# Antibody variants against acyl carrier protein from Stella

The target is acyl carrier protein from Stella: MNIDDRPTLRAADIQAWLATYLAEQMGVPPEMIGPDVPFETYGLDSVDAVVMASALETEFAIEVEPALFLRNPTVDAVYAELEEEGIARIERA

The starting antibody Fv, numbered sequentially along VH and along VL: VH: QVQLQQSGAELVRPGASVTLSCKASGYLFRNGPIHWVKQTPVHGLEWIGTILTRMDLIAYNQKFKGKAILTAGKSSSTAYMELRSLTSEDSAVYYCTGMHKMIYYWGQGTLVTVSA VL: DVVMTQTPLSLPVSLGDQASISCRSSQSLQYGGIPNGLHWYLQKPGQSPNLLIYKASSRASGVPDRFSGSGSGTDFTLKISRVEAEDLGVYFCSQNLRFPLTFGGGTKLEIK

Co-folded model of the target and the binder:
């Protein structure tokens, strides 16, 4: 991937999307979804985690490993993988 | 398919407490939240609270704080709701309900009758 | 609190009629532009509520296509294209976007 072609993604947008996605899966308001809580705490099995990675790909127009959420149990670890693998720049502020 | 089986009807005196149970068959509670809902003819459906056992998170409707206590075991397929200091206003049908992968599951309901 | 207002409270119909039920929320049921936390249930006599429609317009598994939901923001509608006897009961809308979770007051669909 050419680094000049990398998208810049806002951490706030990813967090808002994650909260909504997980909240819909669980039938609770997004406000119940904390940014620091490990993803496995929400009861996702490995198939669910792979499906969520595919949905993230579609939402943000990036290509990620199917095991993204299995390998990275928190949102900060996901950001680190996206940056370390040259997939996206993450704007945190 | 997940089924929620609730405990049987309760006839209790004012001032007492009662504990209702909700057992999920087909998975452990770590699969998702359980909501508790009160139904009366006067007020319709009212949300009491939600327990998500894996996160040790409980959200209560402010109206029911102190009245209802939600618990569950992390490895258990059973959620509990204790209703304290019962009055006639607590007479209702109580449901547990949950959602997994966009499928909503409702228990059959537990009738609580508070009578002197 | 998000107040959910259903109309009508009672809806008498003949079998085969079209029925339409309205649900209005006091606040938008969209979060960050993402689809609605609005759901529709049917409670038949002596039964617990059963999900019909989730996210305003998606039919739950096993729900006949004569049921359809529409709307966004604060205004939502449930339609039944041809009412059958098994459709009779009380219909509720609900939202799970904001605490406290809230329900509409119900609409009783009954034979006139």
């Amino acid at each position: 991937m050419n680094i000049d072609d990398r998208p810049t993604l806002r951490a706030a947008d990813i967090q808002a999307w994650l909260a909504t996605y997980l909240a819909e899966q669980m039938g609770v308001p997004p406000e119940m979804i904390g940014p620091d809580v490990p993803f496995e705490t929400y009861g996702l099995d490995s198939v669910d985690a792979v499906v969520m990675a595919s949905a993230l790909e579609t939402e943000f127009a990036i290509e990620v490993e199917p095991a993204l959420f299995l390998r990275n149990p928190t949102v900060d670890a996901v950001y680190a993988e996206l940056e370390e693998e040259g997939i996206a720049r993450i704007e945190r502020a | 398919q997940v089924q929620l089986q609730q405990s049987g009807a309760e006839l209790v005196r004012p001032g007492a407490s009662v504990t209702l149970s909700c057992k999920a068959s087909g998975y452990l509670f770590r699969n998702g939240p359980i909501h508790w809902v009160k139904q009366t003819p006067v007020h319709g459906l009212e949300w009491i609270g939600t327990i998500l056992t894996r996160m040790d998170l409980i959200a209560y409707n402010q109206k029911f704080k102190g009245k209802a206590i939600l618990t569950a075991g992390k490895s258990s397929s059973t959620a509990y709701m204790e209703l304290r200091s019962l009055t006639s206003e607590d007479s209702a049908v109580y449901y547990c309900t949950g959602m997994h992968k966009m499928i909503y599951y409702w228990g059959q309901g537990t009738l609580v009758t508070v009578s002197a | 609190d998000v107040v959910m207002t259903q109309t009508p409270l009672s809806l008498p119909v003949s079998l085969g009629d079209q029925a339409s039920i309205s649900c209005r929320s006091s606040q938008s049921l969209q979060y960050g532009g993402i689809p609605n936390g609005l759901h529709w249930y049917l409670q038949k006599p002596g039964q617990s509520p059963n999900l019909l429609i989730y996210k305003a317009s998606s039919r739950a598994s096993g729900v006949p296509d004569r049921f359809s939901g529409s709307g966004s923001g604060t205004d939502f509608t449930l339609k039944i294209s041809r009412v059958e006897a098994e459709d009779l009961g009380v219909y509720f809308c609900s939202q799970n976007l904001r605490f406290p979770l809230t329900f509409g007051g119900g609409t009783k669909l009954e034979i006139k």

All structures and binding changes described here are computed predictions, with no measurement to confirm them.

## 1. VH Thr50→Phe and VL Pro35→Lys

What happens if CDR-H2 gains an aromatic ring and CDR-L1 trades a proline for lysine?

Result: The variant ranks worse than the starting design, which remains the incumbent. VH Thr50 originally rests against target Met32, while VL Pro35 has no stable contact. The variant cannot be placed reliably, so crowding by the ring and a loosened loop are both only conjectures.

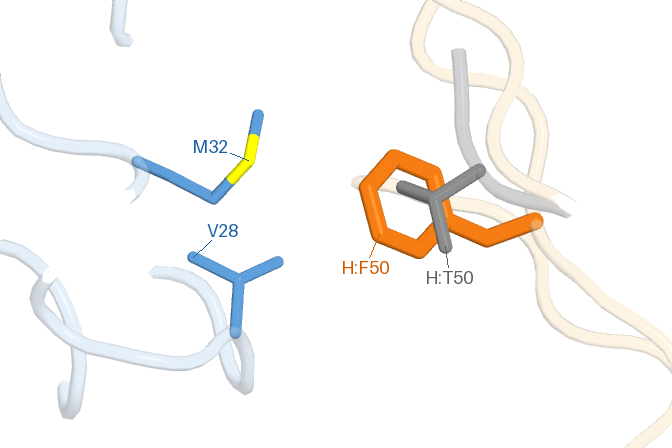
VH Thr50→Phe beside target Val28 and Met32, with the old side chain gray, the new one orange and target residues blue. Each close-up shows one of several predicted models, with close polar atoms joined by dashes; the text counts only contacts that most of the models share.

## 2. VH His35→Leu and VH Met102→Arg

How does a leucine in CDR-H1 fare alongside an arginine in CDR-H3?

Result: Computed binding goes down. In the incumbent, VH His35 hydrogen-bonds to the backbone of target Gly27, and VH Met102 lies against target Glu24. Leucine's side chain cannot make that bond, which may matter, but the variant's pose is too uncertain to assign blame.

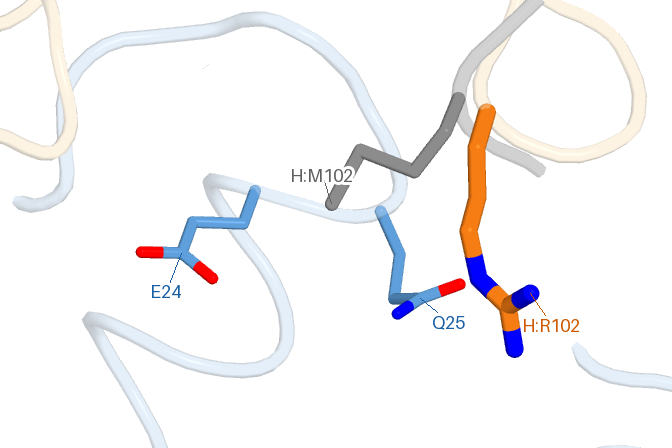
VH Met102→Arg near target Glu24 and Gln25, with the variant overlaid on the earlier pose.

## 3. VH Arg54→Glu and VL Leu97→Asp

What do acidic side chains in CDR-H2 and CDR-L3 do?

Result: The variant scores level with the incumbent. VH Arg54's hydrogen bonds to the backbone of target Glu40 and Thr41 give way to a glancing contact with Thr41. VL Asp97 only grazes target Pro29 and Pro30, whereas leucine packed against Pro30. Neither original interaction appears essential.

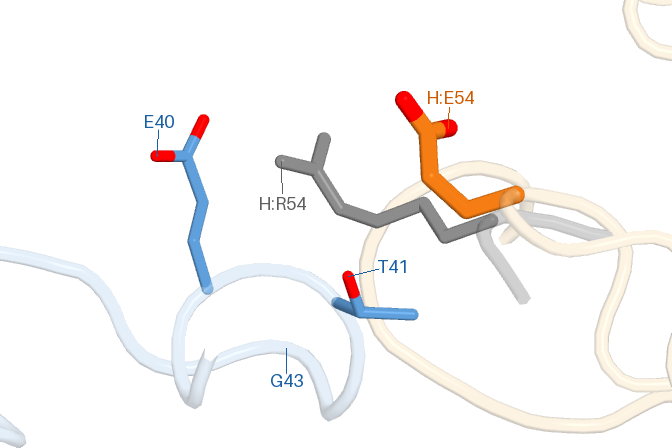
VH Arg54→Glu with target Glu40, Thr41 and Gly43.

## 4. VH Lys101→Asn

Does it matter if this CDR-H3 position loses its positive charge?

Result: The predicted effect is neutral. VH Lys101 forms a salt bridge with target Asp45, and the shorter asparagine makes no lasting contact. Salt bridges often contribute little because both charges must give up water to pair, which may be the case here.

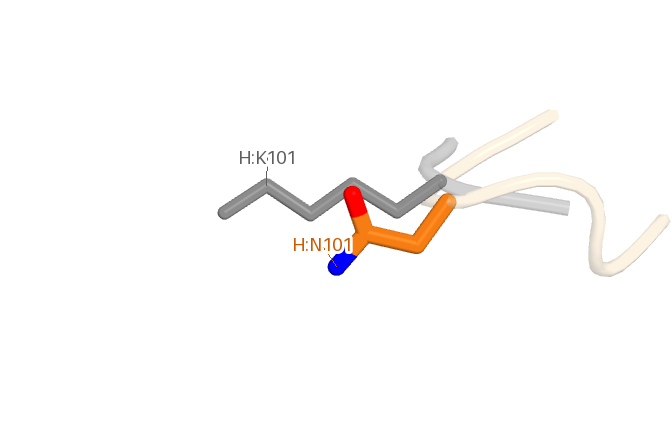
VH Lys101→Asn with the old binder overlaid on the new pose and no target residue close enough to draw.

## 5. VH Leu57→Val and VL Ile34→Val

What follows from shortening a hydrophobic side chain in both CDR-H2 and CDR-L1?

Result: The ranking hardly moves. VH Val57 retains only a trace of leucine's contact with target Met32, and VL Val34 loses isoleucine's contact with target Thr20. VH Leu52 now meets Met32, perhaps compensating.

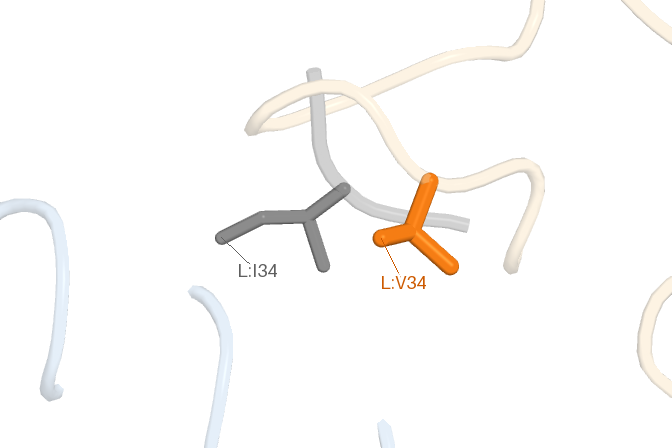
VL Ile34→Val with the old binder overlaid on the new pose and no target residue within drawing range.

## 6. VH Gly32→Pro and VL Ile34→Tyr

How does a proline in CDR-H1 combine with a tyrosine in CDR-L1?

Result: The variant scores above the starting design and becomes the incumbent. Where VL Ile34 reached only target Thr20, tyrosine spreads across target Ala16, Trp17, Thr20 and Glu59, and hydrogen-bonds to Glu59. A broad ring with a polar tip plausibly suits this mixed helical surface. VH position 32 has no stable contact before or after, but proline could stiffen its loop, so the credit cannot be divided.

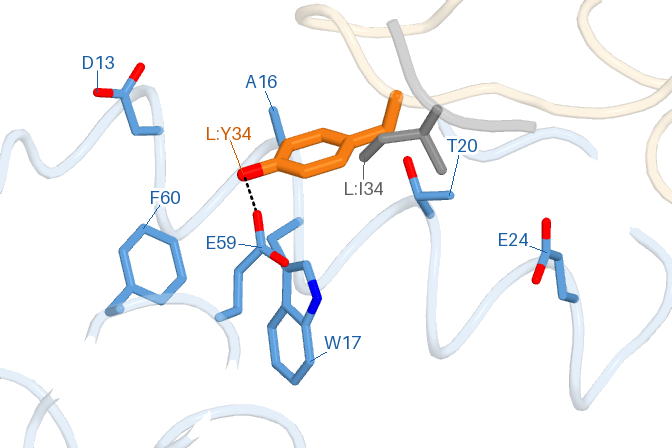
VL Ile34→Tyr among target Asp13, Ala16, Trp17, Thr20, Glu24, Glu59 and Phe60.

## 7. VL Gly32→Lys and VL Asn96→Phe

What comes of larger side chains in CDR-L1 and CDR-L3?

Result: Computed binding holds steady, and the incumbent stays. VL Lys32 packs against target Ala16, which glycine only brushed. VL Phe96, like asparagine, merely skims target Gly27 through Pro30. VL Tyr34 meanwhile exchanges its bond to target Glu59 for one to the backbone of target Asp13, so the contacts are largely rearranged.

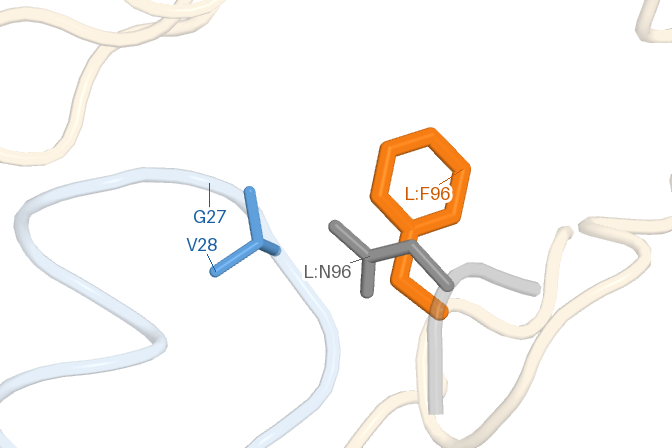
VL Asn96→Phe beside target Gly27 and Val28.

## 8. VL Tyr34→Thr and VL Phe99→Tyr

What if CDR-L1 gives up a ring while one in CDR-L3 gains a hydroxyl?

Result: This pair ranks lower than the incumbent and yields no dependable pose. Threonine is probably too short to span the helical patch covered by VL Tyr34. The added hydroxyl could also disturb the place where VL Phe99 meets target Pro29 and Met32, and this variant cannot separate the two.

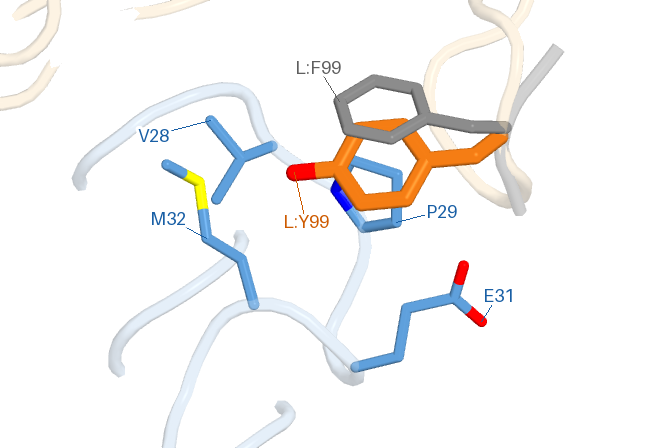
VL Phe99→Tyr with target Val28, Pro29, Glu31 and Met32.

## 9. VH Met55→His

How does a polar ring compare with methionine in CDR-H2?

Result: The two designs rank about equally. VH Met55 lies against target Tyr42, while histidine finds no persistent partner. VH Leu52 picks up the Tyr42 contact, which may cushion the loss.

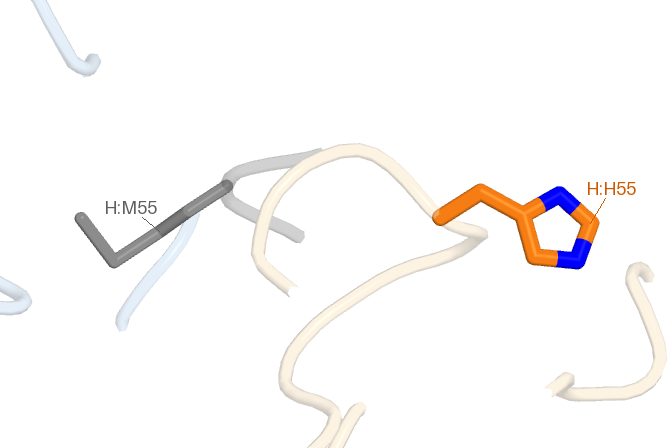
VH Met55→His with the old binder overlaid on the new pose and no target residue near enough to show.

## 10. VH Met102→Thr and VL Arg98→Ile

What is the effect of placing a β-branched residue in each CDR3?

Result: There is no clear change in computed binding. VH Thr102 only brushes target Glu24 and Gln25, giving up methionine's packing on Glu24. VL Arg98 grazes target Pro29 and Glu31, and isoleucine grazes just Pro29. These contacts seem to carry little weight, unless the changes offset each other.

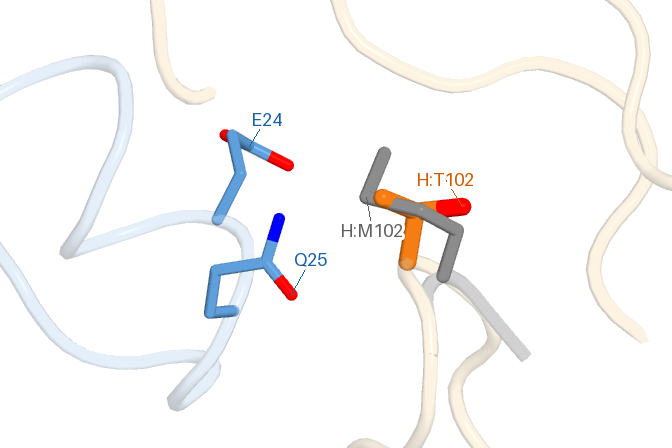
VH Met102→Thr next to target Glu24 and Gln25.

## 11. VH Arg54→Trp and VL Phe99→Tyr

How does tryptophan in CDR-H2 perform with tyrosine in CDR-L3?

Result: The variant scores on a par with the incumbent and is not retained. VH Trp54 trades arginine's backbone hydrogen bonds for packing against target Met26, Val28, Met32, Thr41 and Tyr42. However, VH Leu52 loses Val28 and VH Met55 loses Tyr42, so the ring partly replaces its neighbors.

VL Tyr99 keeps phenylalanine's contacts with target Pro29 and Met32. That tolerance points toward the loss of VL Tyr34 as the likelier problem in variant 8.

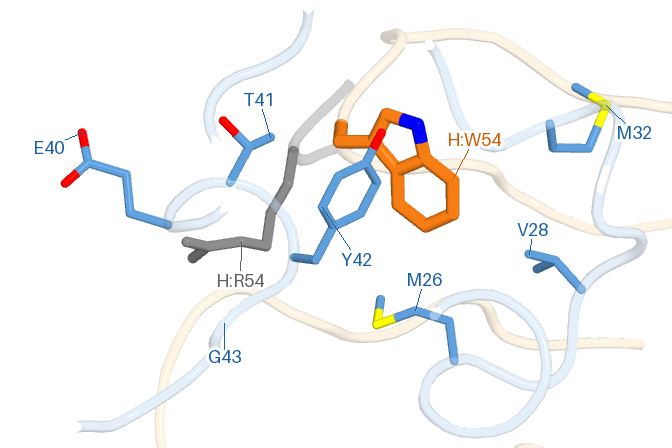
VH Arg54→Trp amid target Met26, Val28, Met32, Glu40, Thr41, Tyr42 and Gly43.

## 12. VL Asn96→Tyr and VL Arg98→Pro

How does CDR-L3 respond to a tyrosine and a proline together?

Result: The predicted effect is negative. VL Tyr96 packs against target Glu24 instead of skimming Gly27 through Pro30, while VL Pro98 stays as marginal to target Pro29 and Glu31 as arginine was. Elsewhere, VL Tyr34 loses target Ala16 and bonds to Glu24. Either substitution could be shifting the fit.

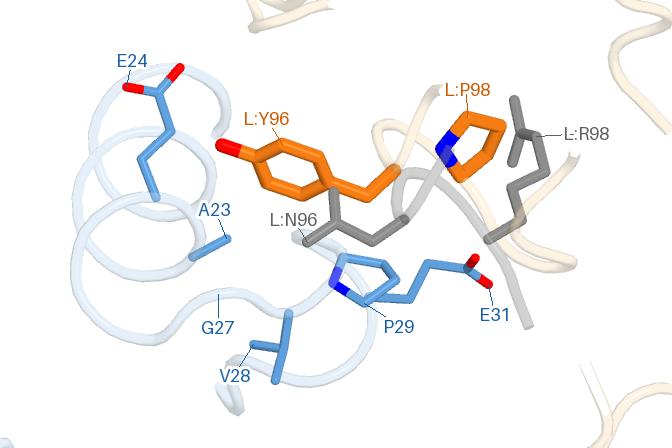
VL Asn96→Tyr and VL Arg98→Pro with target Ala23, Glu24, Gly27, Val28, Pro29 and Glu31.

## 13. VL Arg98→Gln

What does a neutral amide do at this CDR-L3 position?

Result: Computed binding goes up, making this variant the incumbent. Glutamine touches target Pro29 and Glu31 as lightly as arginine did, so its own contacts do not explain the gain. VH Tyr104 and VL Asn96 now hydrogen-bond to the backbone of target Gly27, suggesting an indirect effect on how the loops settle.

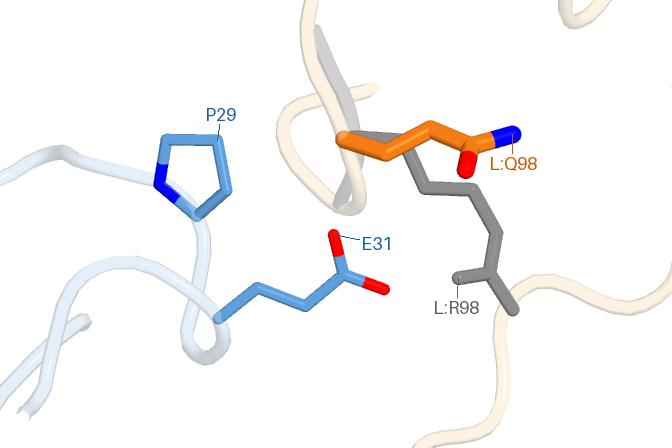
VL Arg98→Gln near target Pro29 and Glu31.

## 14. VH Arg54→Trp and VL Asn36→Tyr

What happens when tryptophan in CDR-H2 is paired with another tyrosine in CDR-L1?

Result: The variant ranks far higher and takes over as the incumbent. VL Asn36 packed against target Thr20 and Pro30. Tyrosine keeps both, adds Ala23 and Glu24, and hydrogen-bonds to the backbone of Ala23, Glu24 and Val28, where the target's helix gives way to a loop.

VH Trp54 again replaces backbone bonds with packing, here on target Met26, Val28, Thr41 and Tyr42. Since it brought no net gain in variant 11, VL Tyr36 is the likelier driver, though this pair does not isolate it.

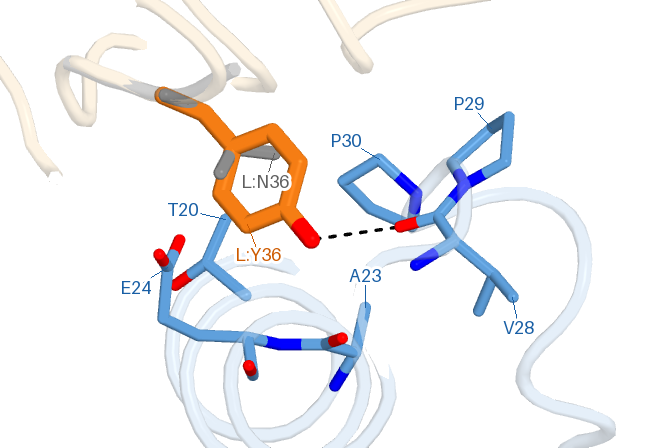
VL Asn36→Tyr with target Thr20, Ala23, Glu24, Val28, Pro29 and Pro30.

## 15. VL Gly32→Asn and VL Gly37→Ala

What is the effect of giving these CDR-L1 glycines small side chains?

Result: The variant scores far below the incumbent. VL Asn32 firms up glycine's faint contact with target Ala16, and VL position 37 still has no regular partner, so contacts do not account for the drop. Glycine permits backbone angles that other residues resist. Because variant 7 tolerated lysine at VL position 32, strain at position 37, next to Tyr36, is the stronger suspicion.

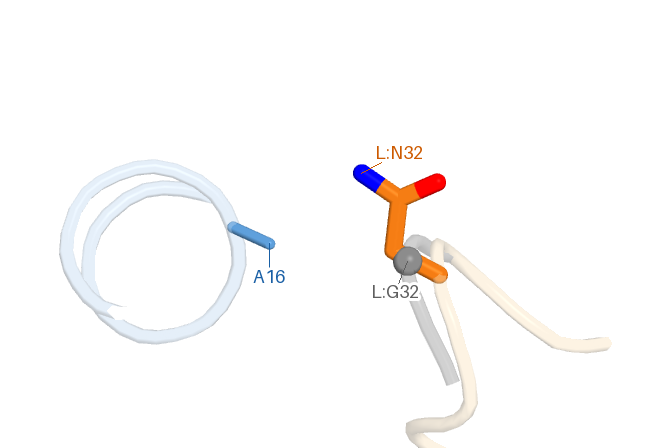
VL Gly32→Asn beside target Ala16.

## 16. VL Tyr36→Gln

How does a flexible amide compare with this CDR-L1 tyrosine?

Result: Glutamine ranks worse. It still packs against target Thr20, Glu24 and Pro30, but loses Ala23 and tyrosine's hydrogen bonds to the target backbone. As the only substitution, it shows that VL Tyr36 matters to predicted binding, probably by holding a hydroxyl in place on a rigid ring.

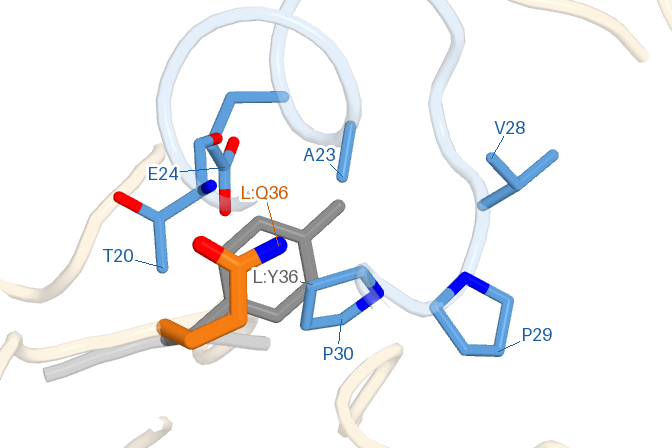
VL Tyr36→Gln with target Thr20, Ala23, Glu24, Val28, Pro29 and Pro30.

## 17. VL Tyr36→Arg

And what does a positive charge do at the same position?

Result: Computed binding goes down sharply. VL Arg36 forms a salt bridge with target Glu24 and keeps Thr20, but loses Ala23, Pro30 and the backbone bonds. VH Met99 also loses target Gln25 and Met26, and VH Met102 loses Gln25. Charge pairing apparently cannot replace the ring's fit.

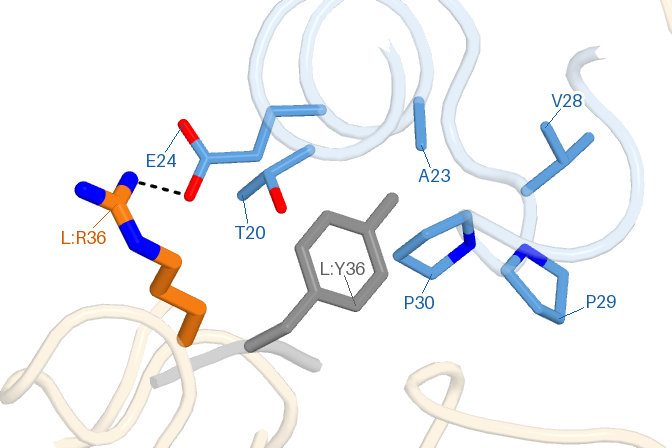
VL Tyr36→Arg with target Thr20, Ala23, Glu24, Val28, Pro29 and Pro30.

## 18. VH Tyr104→Asn and VL Tyr36→His

What if CDR-H3 takes an asparagine while CDR-L1 takes a smaller ring?

Result: The variant ranks below the incumbent. VL His36 packs against the same target residues as tyrosine and hydrogen-bonds to Glu24 and the Val28 backbone, but misses the backbone bonds to Ala23 and Glu24. VH Asn104 loses tyrosine's light touch on target Gly27. Histidine's shorter reach may be responsible, although the VH substitution could contribute.

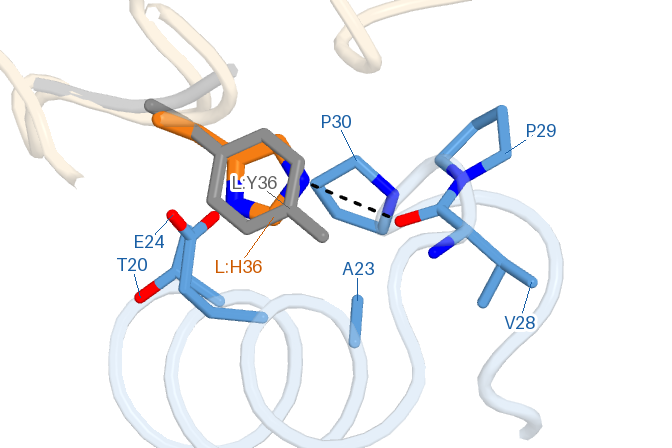
VL Tyr36→His with target Thr20, Ala23, Glu24, Val28, Pro29 and Pro30.

## What this target wants from a binder

The best design is variant 14, which carries VH Gly32→Pro and Arg54→Trp with VL Ile34→Tyr, Asn36→Tyr and Arg98→Gln. It ranks far above the starting design, and its interface is modelled with confidence.

Its sequence: VH: QVQLQQSGAELVRPGASVTLSCKASGYLFRNPPIHWVKQTPVHGLEWIGTILTWMDLIAYNQKFKGKAILTAGKSSSTAYMELRSLTSEDSAVYYCTGMHKMIYYWGQGTLVTVSA VL: DVVMTQTPLSLPVSLGDQASISCRSSQSLQYGGYPYGLHWYLQKPGQSPNLLIYKASSRASGVPDRFSGSGSGTDFTLKISRVEAEDLGVYFCSQNLQFPLTFGGGTKLEIK

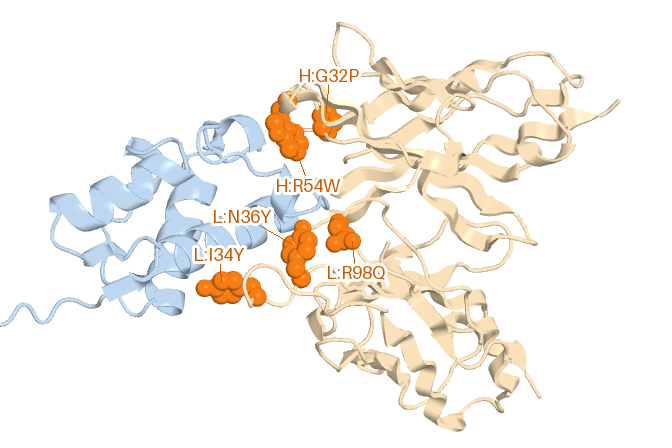
The whole final complex, with the target pale blue, the binder pale orange and side chains that differ from the start as orange spheres.

Above all, the predictions favor tyrosine at VL position 36, packing between target Thr20, Ala23, Glu24 and Pro30 while bonding to the target backbone. With less direct evidence, they favor tyrosine at VL position 34, which covers target Ala16 and Trp17 and bonds to the Asp13 backbone. Glutamine is preferred at VL position 98, apparently for indirect reasons.

Around the target's Gly27 loop, the favored design combines backbone recognition with hydrophobic cover. VH His35 and VL Asn96 hydrogen-bond to Gly27, VH Pro33 and Trp54 cover Met26 and Val28, VH Met99 lies along Glu24 through Gly27, and VL Phe99 meets Pro29 and Met32. Their individual contributions remain untested. The salt bridge from VH Lys101 and the packing of VH Met55 look dispensable in the designs where they were removed.

The predictions argue against exchanging VL Tyr36 for a flexible or charged side chain, even one that gains a salt bridge. They also counsel caution with substitutions that ranked lower in pairs, notably replacing VL Gly37 or VH His35, shrinking VL Tyr34, enlarging VH Thr50, or putting tyrosine and proline together at VL positions 96 and 98.